Nanobody design against a DUF6916 domain-containing protein

The target is a DUF6916 domain-containing protein from an Actinomycetes bacterium.

Target sequence: MLETFTADTFRPLLEERFELVVDEETRFEVELTEVTESGTPGAERRSQFALVFSGPTDPILPQRIYGLEHPQLGSFYLFLVPIAAGRYEAVFT

Starting nanobody, numbered sequentially along the chain: QVQLVESGGGLVQSGDSLRLSCTASGRTFGIWLMGWYRQAPGKRRELVADIIGSDRTNYADSVKGRFTISRDNTKDTVYLQMNSLKPEDTAVYYCNAYDQLVLPLYWGKGTQVTVSS

All structures here are predicted, and each verdict on binding comes from scoring those models rather than from measurement.

Q: Trial 1 makes Leu105Phe in the starting nanobody's CDR3, where leucine rests against the target's Ile65 and Tyr77. Does an aromatic ring suit this spot?

A: The replacement is predicted to weaken binding, and the starting design remains the current lead. The variant has no reliable modelled pose, so its contacts are unknown. Both side chains are hydrophobic, which suggests that the ring's size or shape is at fault.

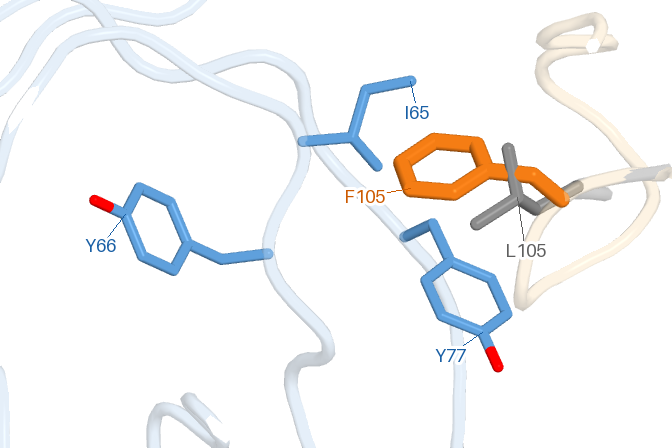
Leu105Phe is overlaid on the earlier pose near target Ile65 and Tyr77, with the old side chain gray, the new one orange and target residues blue. Here and below, any dashes link polar atoms that lie close in one sampled model; the text counts only contacts that most of the models share.

Q: In CDR2, Asp50 only grazes the target's Phe79. What does Asp50Trp do in trial 2?

A: Predicted binding is weaker than for the current lead. No convincing complex emerges. Tryptophan could in principle stack against phenylalanine, but it also removes a charge and adds much bulk, and this trial cannot separate those effects.

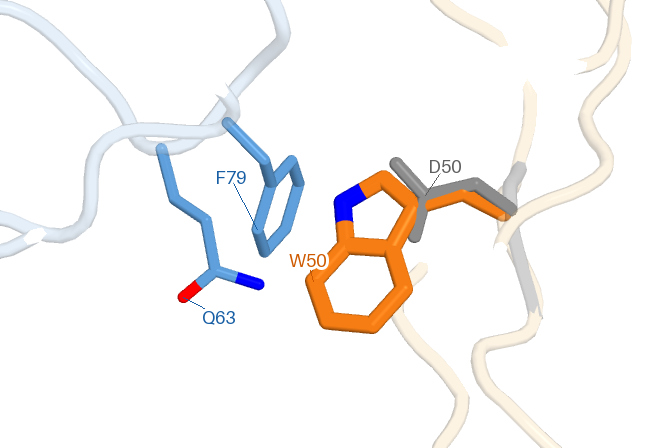
Asp50Trp is overlaid on the earlier pose beside target Gln63 and Phe79.

Q: Trial 3 puts a small polar residue at the same position, at the edge of the target's Phe79. How does Asp50Ser fare?

A: It is inferior to the current lead by the score, and its placement is uncertain. Since both a large and a small side chain lose, crowding alone is an unlikely explanation. Something particular to aspartate may matter.

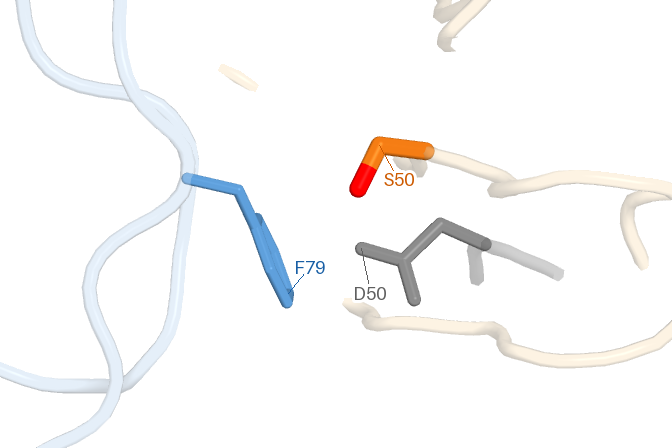
Asp50Ser is shown with target Phe79.

Q: Trial 4 makes Tyr98Val/Val102Ile in CDR3. Tyr98 lies against the target's Ile65, Tyr77 and Leu78 and hydrogen-bonds to the backbone of Tyr77, while Val102 brushes the target's Glu3 and Thr4. What happens?

A: The pair is predicted to be harmful, and the model cannot settle on a pose. Valine has neither tyrosine's broad ring nor a side-chain group for hydrogen bonding, making position 98 the likelier cause, although the replacements are not tested separately.

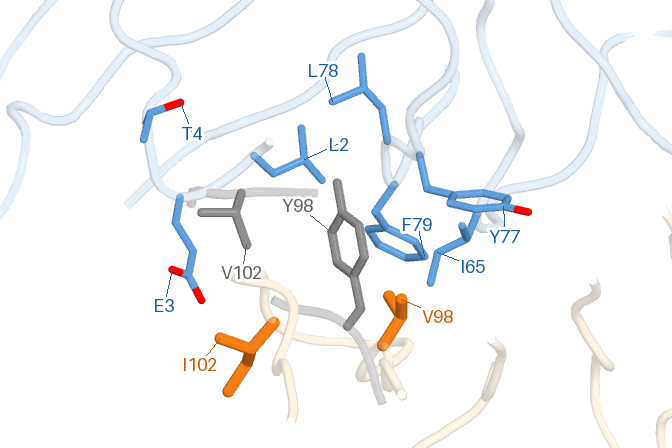
Tyr98Val/Val102Ile is shown with target residues including Glu3, Thr4, Ile65, Tyr77 and Leu78.

Q: Gln100 in CDR3 hydrogen-bonds to the backbone of the target's Val91 and Thr93 and to the Thr93 side chain, and it leans on Phe92. What follows from Gln100Arg in trial 5?

A: Binding is predicted to weaken relative to the current lead, with no dependable pose. Glutamine's amide can both donate and accept hydrogen bonds, whereas arginine's longer, charged side chain only donates. It may be a poor match for the end of the target chain.

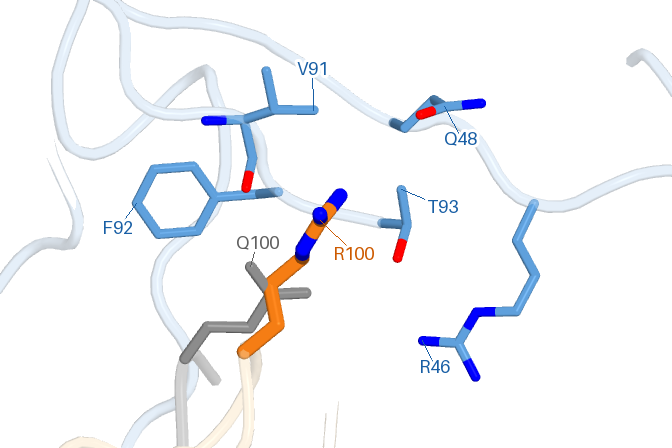
Gln100Arg is shown with target Arg46, Gln48, Val91, Phe92 and Thr93.

Q: Trial 6 combines Leu33Pro/Leu105Asn. Leu33 in CDR1 touches the target's Phe79, and Leu105 covers the target's Ile65 and Tyr77. How does the combination compare with the current lead?

A: It is inferior by the score and yields no trustworthy arrangement of the chains. Proline may distort the nanobody's backbone, while asparagine offers a polar amide to a hydrophobic surface. Either could be responsible.

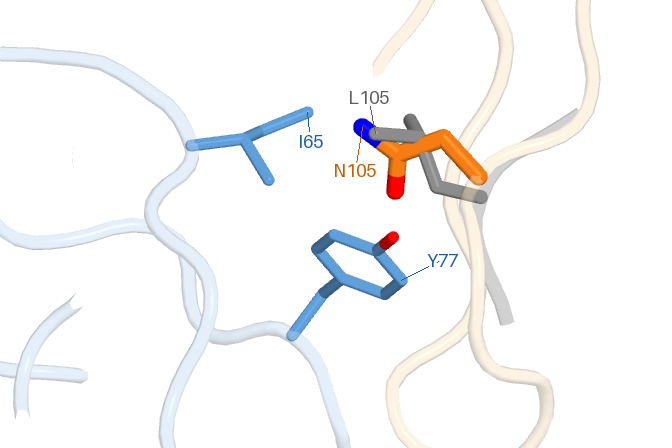
Leu105Asn is overlaid on the earlier pose beside target Ile65 and Tyr77.

Q: Trial 7, Asp50Gly, removes the side chain that skims the target's Phe79. What is the effect?

A: The replacement is predicted to be harmful, and the binding mode is unresolved. Tryptophan, serine and glycine all fall short of aspartate. Its faint target contact does not explain this, so it may instead help organize the nanobody's own binding face.

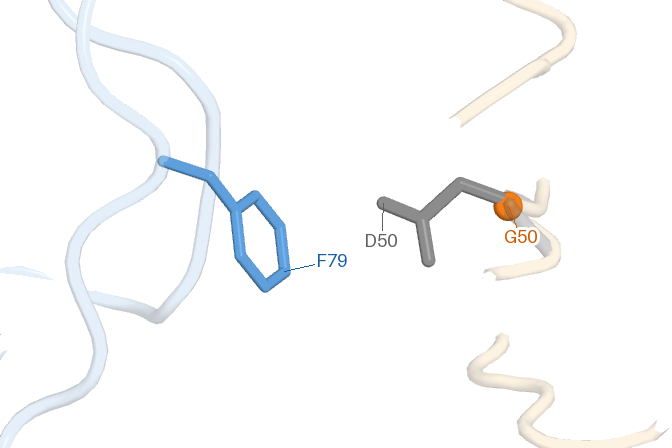
Asp50Gly is shown with target Phe79.

Q: Trial 8 makes Gln100Phe, exchanging the residue that hydrogen-bonds to the target's Val91 and Thr93 and sits against its Phe92. How does a ring do here?

A: Predicted binding is weaker than for the current lead. No pose is well supported. Phenylalanine cannot make side-chain hydrogen bonds, and together with the arginine result this suggests a preference for a neutral polar group of moderate size.

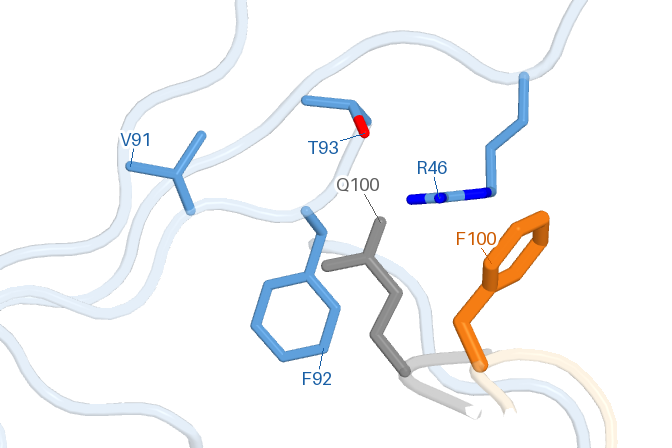
Gln100Phe is shown with target Arg46, Val91, Phe92 and Thr93.

Q: Val102 has only a glancing contact with the target's Glu3 and Thr4. What comes of enlarging it with Val102Trp in trial 9?

A: The replacement is predicted to weaken binding, and the complex cannot be modelled with confidence. Its CDR3 neighbors, Leu101 and Leu103, form backbone hydrogen bonds with the target's Phe5 and Tyr77, respectively. A bulky indole between them may disturb that alignment.

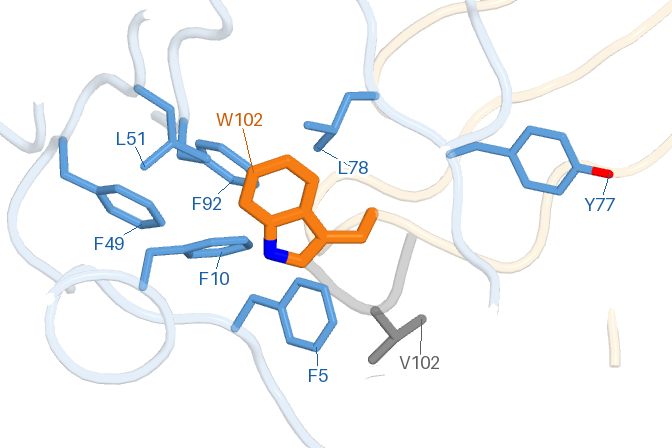
Val102Trp is shown with target residues including Phe5, Phe10, Leu78 and Phe92.

Q: Trial 10 makes Leu105Val, shortening the side chain that meets the target's Ile65 and Tyr77. How does it compare?

A: By the score it is inferior to the current lead, still the starting design, and its pose is unreliable. With phenylalanine also losing, hydrophobicity alone seems insufficient. Leucine probably has the reach and shape this patch needs.

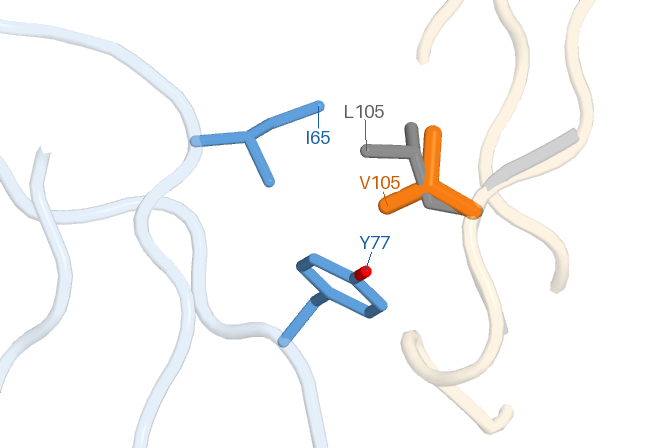
Leu105Val is overlaid on the earlier pose beside target Ile65 and Tyr77.

Q: Trial 11 makes Tyr98Trp/Pro104Ser in CDR3. Tyr98 contacts the target's Ile65, Tyr77 and Leu78 and hydrogen-bonds to the Tyr77 backbone, while Pro104 just reaches that same tyrosine. What is the result?

A: Predicted binding is far stronger, and this variant becomes the current lead. Trp98 keeps tyrosine's contacts, including the hydrogen bond, and extends to the target's Phe79 and Phe92. Ser104 still only grazes the target's Tyr77.

Elsewhere in the nanobody, Leu33 gains contact with the target's Ile65. Gln100 gains a backbone hydrogen bond to the target's Arg46, but loses its contact with Phe92 and its bonds to the Val91 backbone and Thr93 side chain. The larger indole plausibly covers the hydrophobic surface more fully while still donating a hydrogen bond. Removing proline may also relax the loop, so neither replacement can take sole credit.

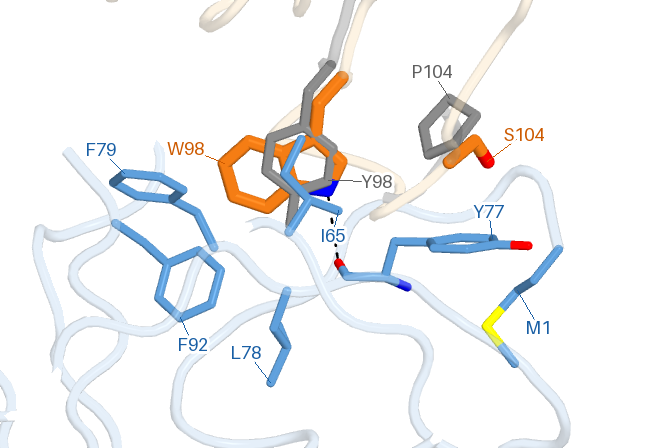
Tyr98Trp/Pro104Ser is shown with target residues including Ile65, Tyr77, Leu78, Phe79 and Phe92.

Q: Trial 12 adds Val102Pro/Leu103Tyr to the current lead. Val102 now rests on the target's Leu2. Leu103 nestles among the target's Phe5, Phe10, Phe76, Leu78 and Phe92, with a backbone-to-backbone hydrogen bond to Tyr77. What happens?

A: The pair is predicted to weaken binding greatly, leaving no credible pose. Tyrosine may be too bulky for the hydrophobic cluster around Leu103, and proline may bend a stretch that pairs with the target's backbone. Their effects cannot be separated.

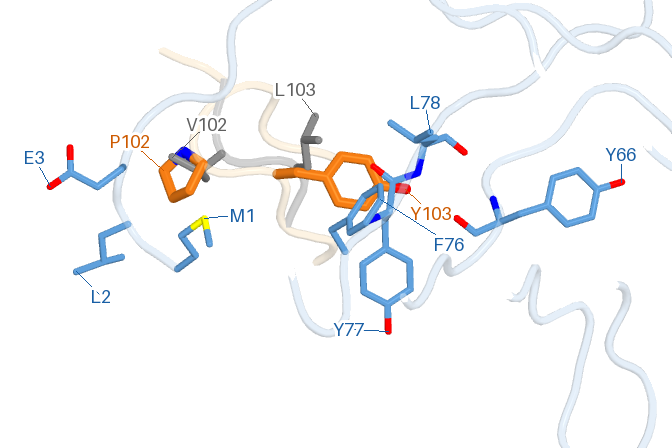
Val102Pro/Leu103Tyr is overlaid on the earlier pose near target residues including Leu2, Phe76, Tyr77 and Leu78.

Q: Arg27 in CDR1 has no consistent target contact, and Ser104 lightly touches the target's Tyr77. How does Arg27Lys/Ser104Leu fare in trial 13?

A: It is far inferior to the current lead by the score, and its position on the target is uncertain. The old contacts do little to explain so large a drop. Leucine might alter the shape of CDR3, but a contribution from Lys27 cannot be excluded.

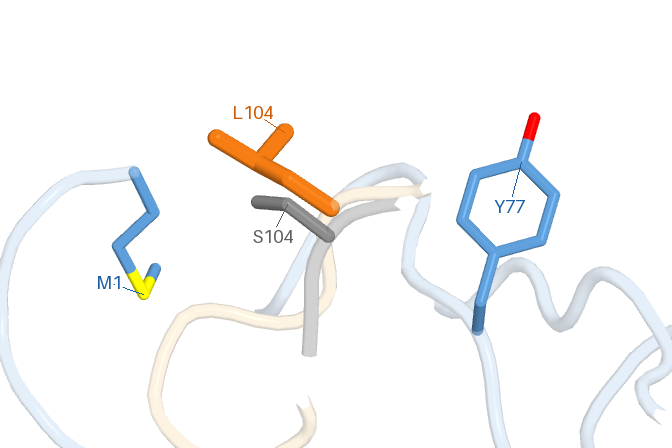
Ser104Leu is overlaid on the earlier pose beside target Met1 and Tyr77.

Q: Trial 14 makes Leu101Met/Leu103Phe. Leu101 touches the target's Thr4 and Arg46 and pairs its backbone with Phe5. Leu103 occupies the hydrophobic cluster around the target's Phe76, Leu78 and Phe92. What do these nonpolar exchanges do?

A: They are predicted to be very harmful, and no firm pose results. Both variants with a ring at position 103 lose heavily, which suggests a space suited to leucine. Each includes another replacement, however, and here the more flexible methionine could share the blame.

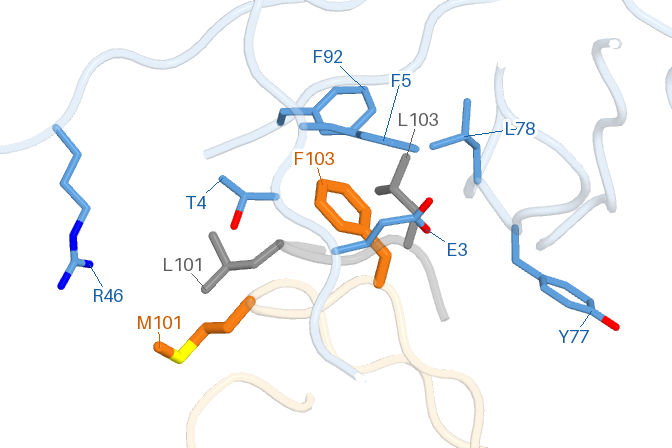
Leu101Met/Leu103Phe is shown with target residues including Thr4, Phe5, Arg46, Leu78 and Phe92.

Q: Phe29 in CDR1 makes no lasting contact with the target. What does Phe29Asp do to the current lead in trial 15?

A: It is predicted to be helpful and is carried forward in the current lead. Asp29 has no steady target contact either. The framework residue Arg44 gains packing against the target's Asp23, alongside its salt bridges to Asp23 and Glu25. Direct contacts do not explain the gain, which may reflect a change in CDR1 shape or overall charge.

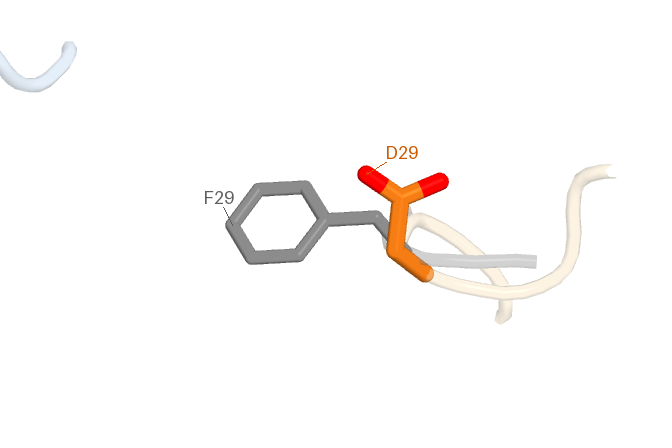
Phe29Asp is shown with no target residue close enough to be drawn.

Q: Trial 16 makes Trp98Arg/Val102Phe. Trp98 spans the target's Ile65, Tyr77, Leu78, Phe79 and Phe92 and hydrogen-bonds to the Tyr77 backbone, while Val102 touches the target's Leu2. How does this pair do?

A: Predicted binding is much weaker than for the current lead, with no reliable complex. Arginine brings a charge to a hydrophobic surface, and phenylalanine adds bulk where tryptophan has already lost. Both may contribute.

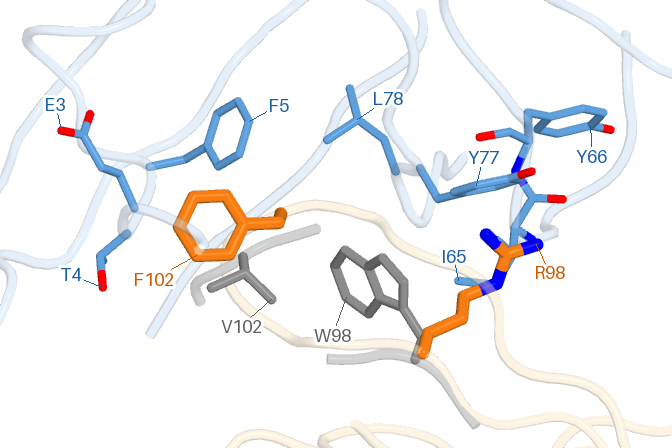
Trp98Arg/Val102Phe is overlaid on the earlier pose near target residues including Thr4, Ile65, Tyr77 and Leu78.

The best design overall carries Phe29Asp/Tyr98Trp/Pro104Ser. Its predicted binding is far stronger than that of the starting nanobody, although its modelled interface is only moderately confident.

Final sequence: QVQLVESGGGLVQSGDSLRLSCTASGRTDGIWLMGWYRQAPGKRRELVADIIGSDRTNYADSVKGRFTISRDNTKDTVYLQMNSLKPEDTAVYYCNAWDQLVLSLYWGKGTQVTVSS

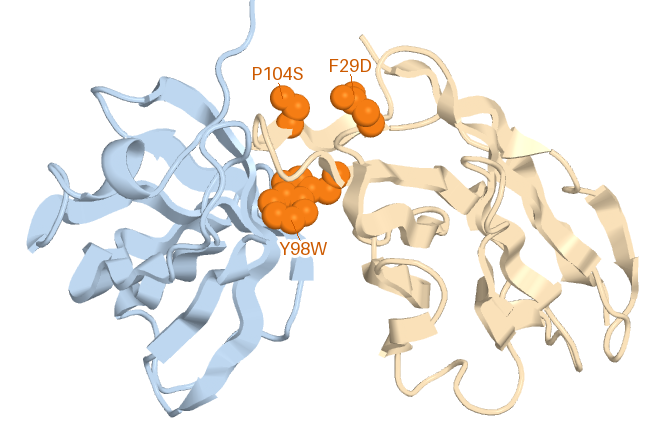
The whole final complex shows the target in pale blue and the nanobody in pale orange, with side chains that differ from the start as orange spheres.

For this target, the predictions favor a CDR3 that pairs its backbone with the target's Phe5 and Tyr77 and covers the nearby hydrophobic surface. Nanobody position 98 appears to want a broad aromatic that can donate a hydrogen bond, with tryptophan doing best in company with Ser104. Leucine is favored at 101, 103 and 105, most clearly at 105, where single replacements are tested. Gln100 supplies polar contacts to the target's Arg46 and Thr93, and compact Val102 meets its Leu2.

Outside CDR3, the best model keeps hydrophobic Leu33 and Ile52 against the target's Phe79, and positive Arg44 opposite its Asp23 and Glu25. Aspartate is favored at nanobody positions 29 and 50, despite little or no target contact. The predictions discourage replacing Asp50 or Gln100, resizing Leu105 and adding bulk at 102. On the less direct evidence of paired replacements, they also disfavor valine or arginine at 98, rings at 103, leucine at 104 and proline at 33 or 102.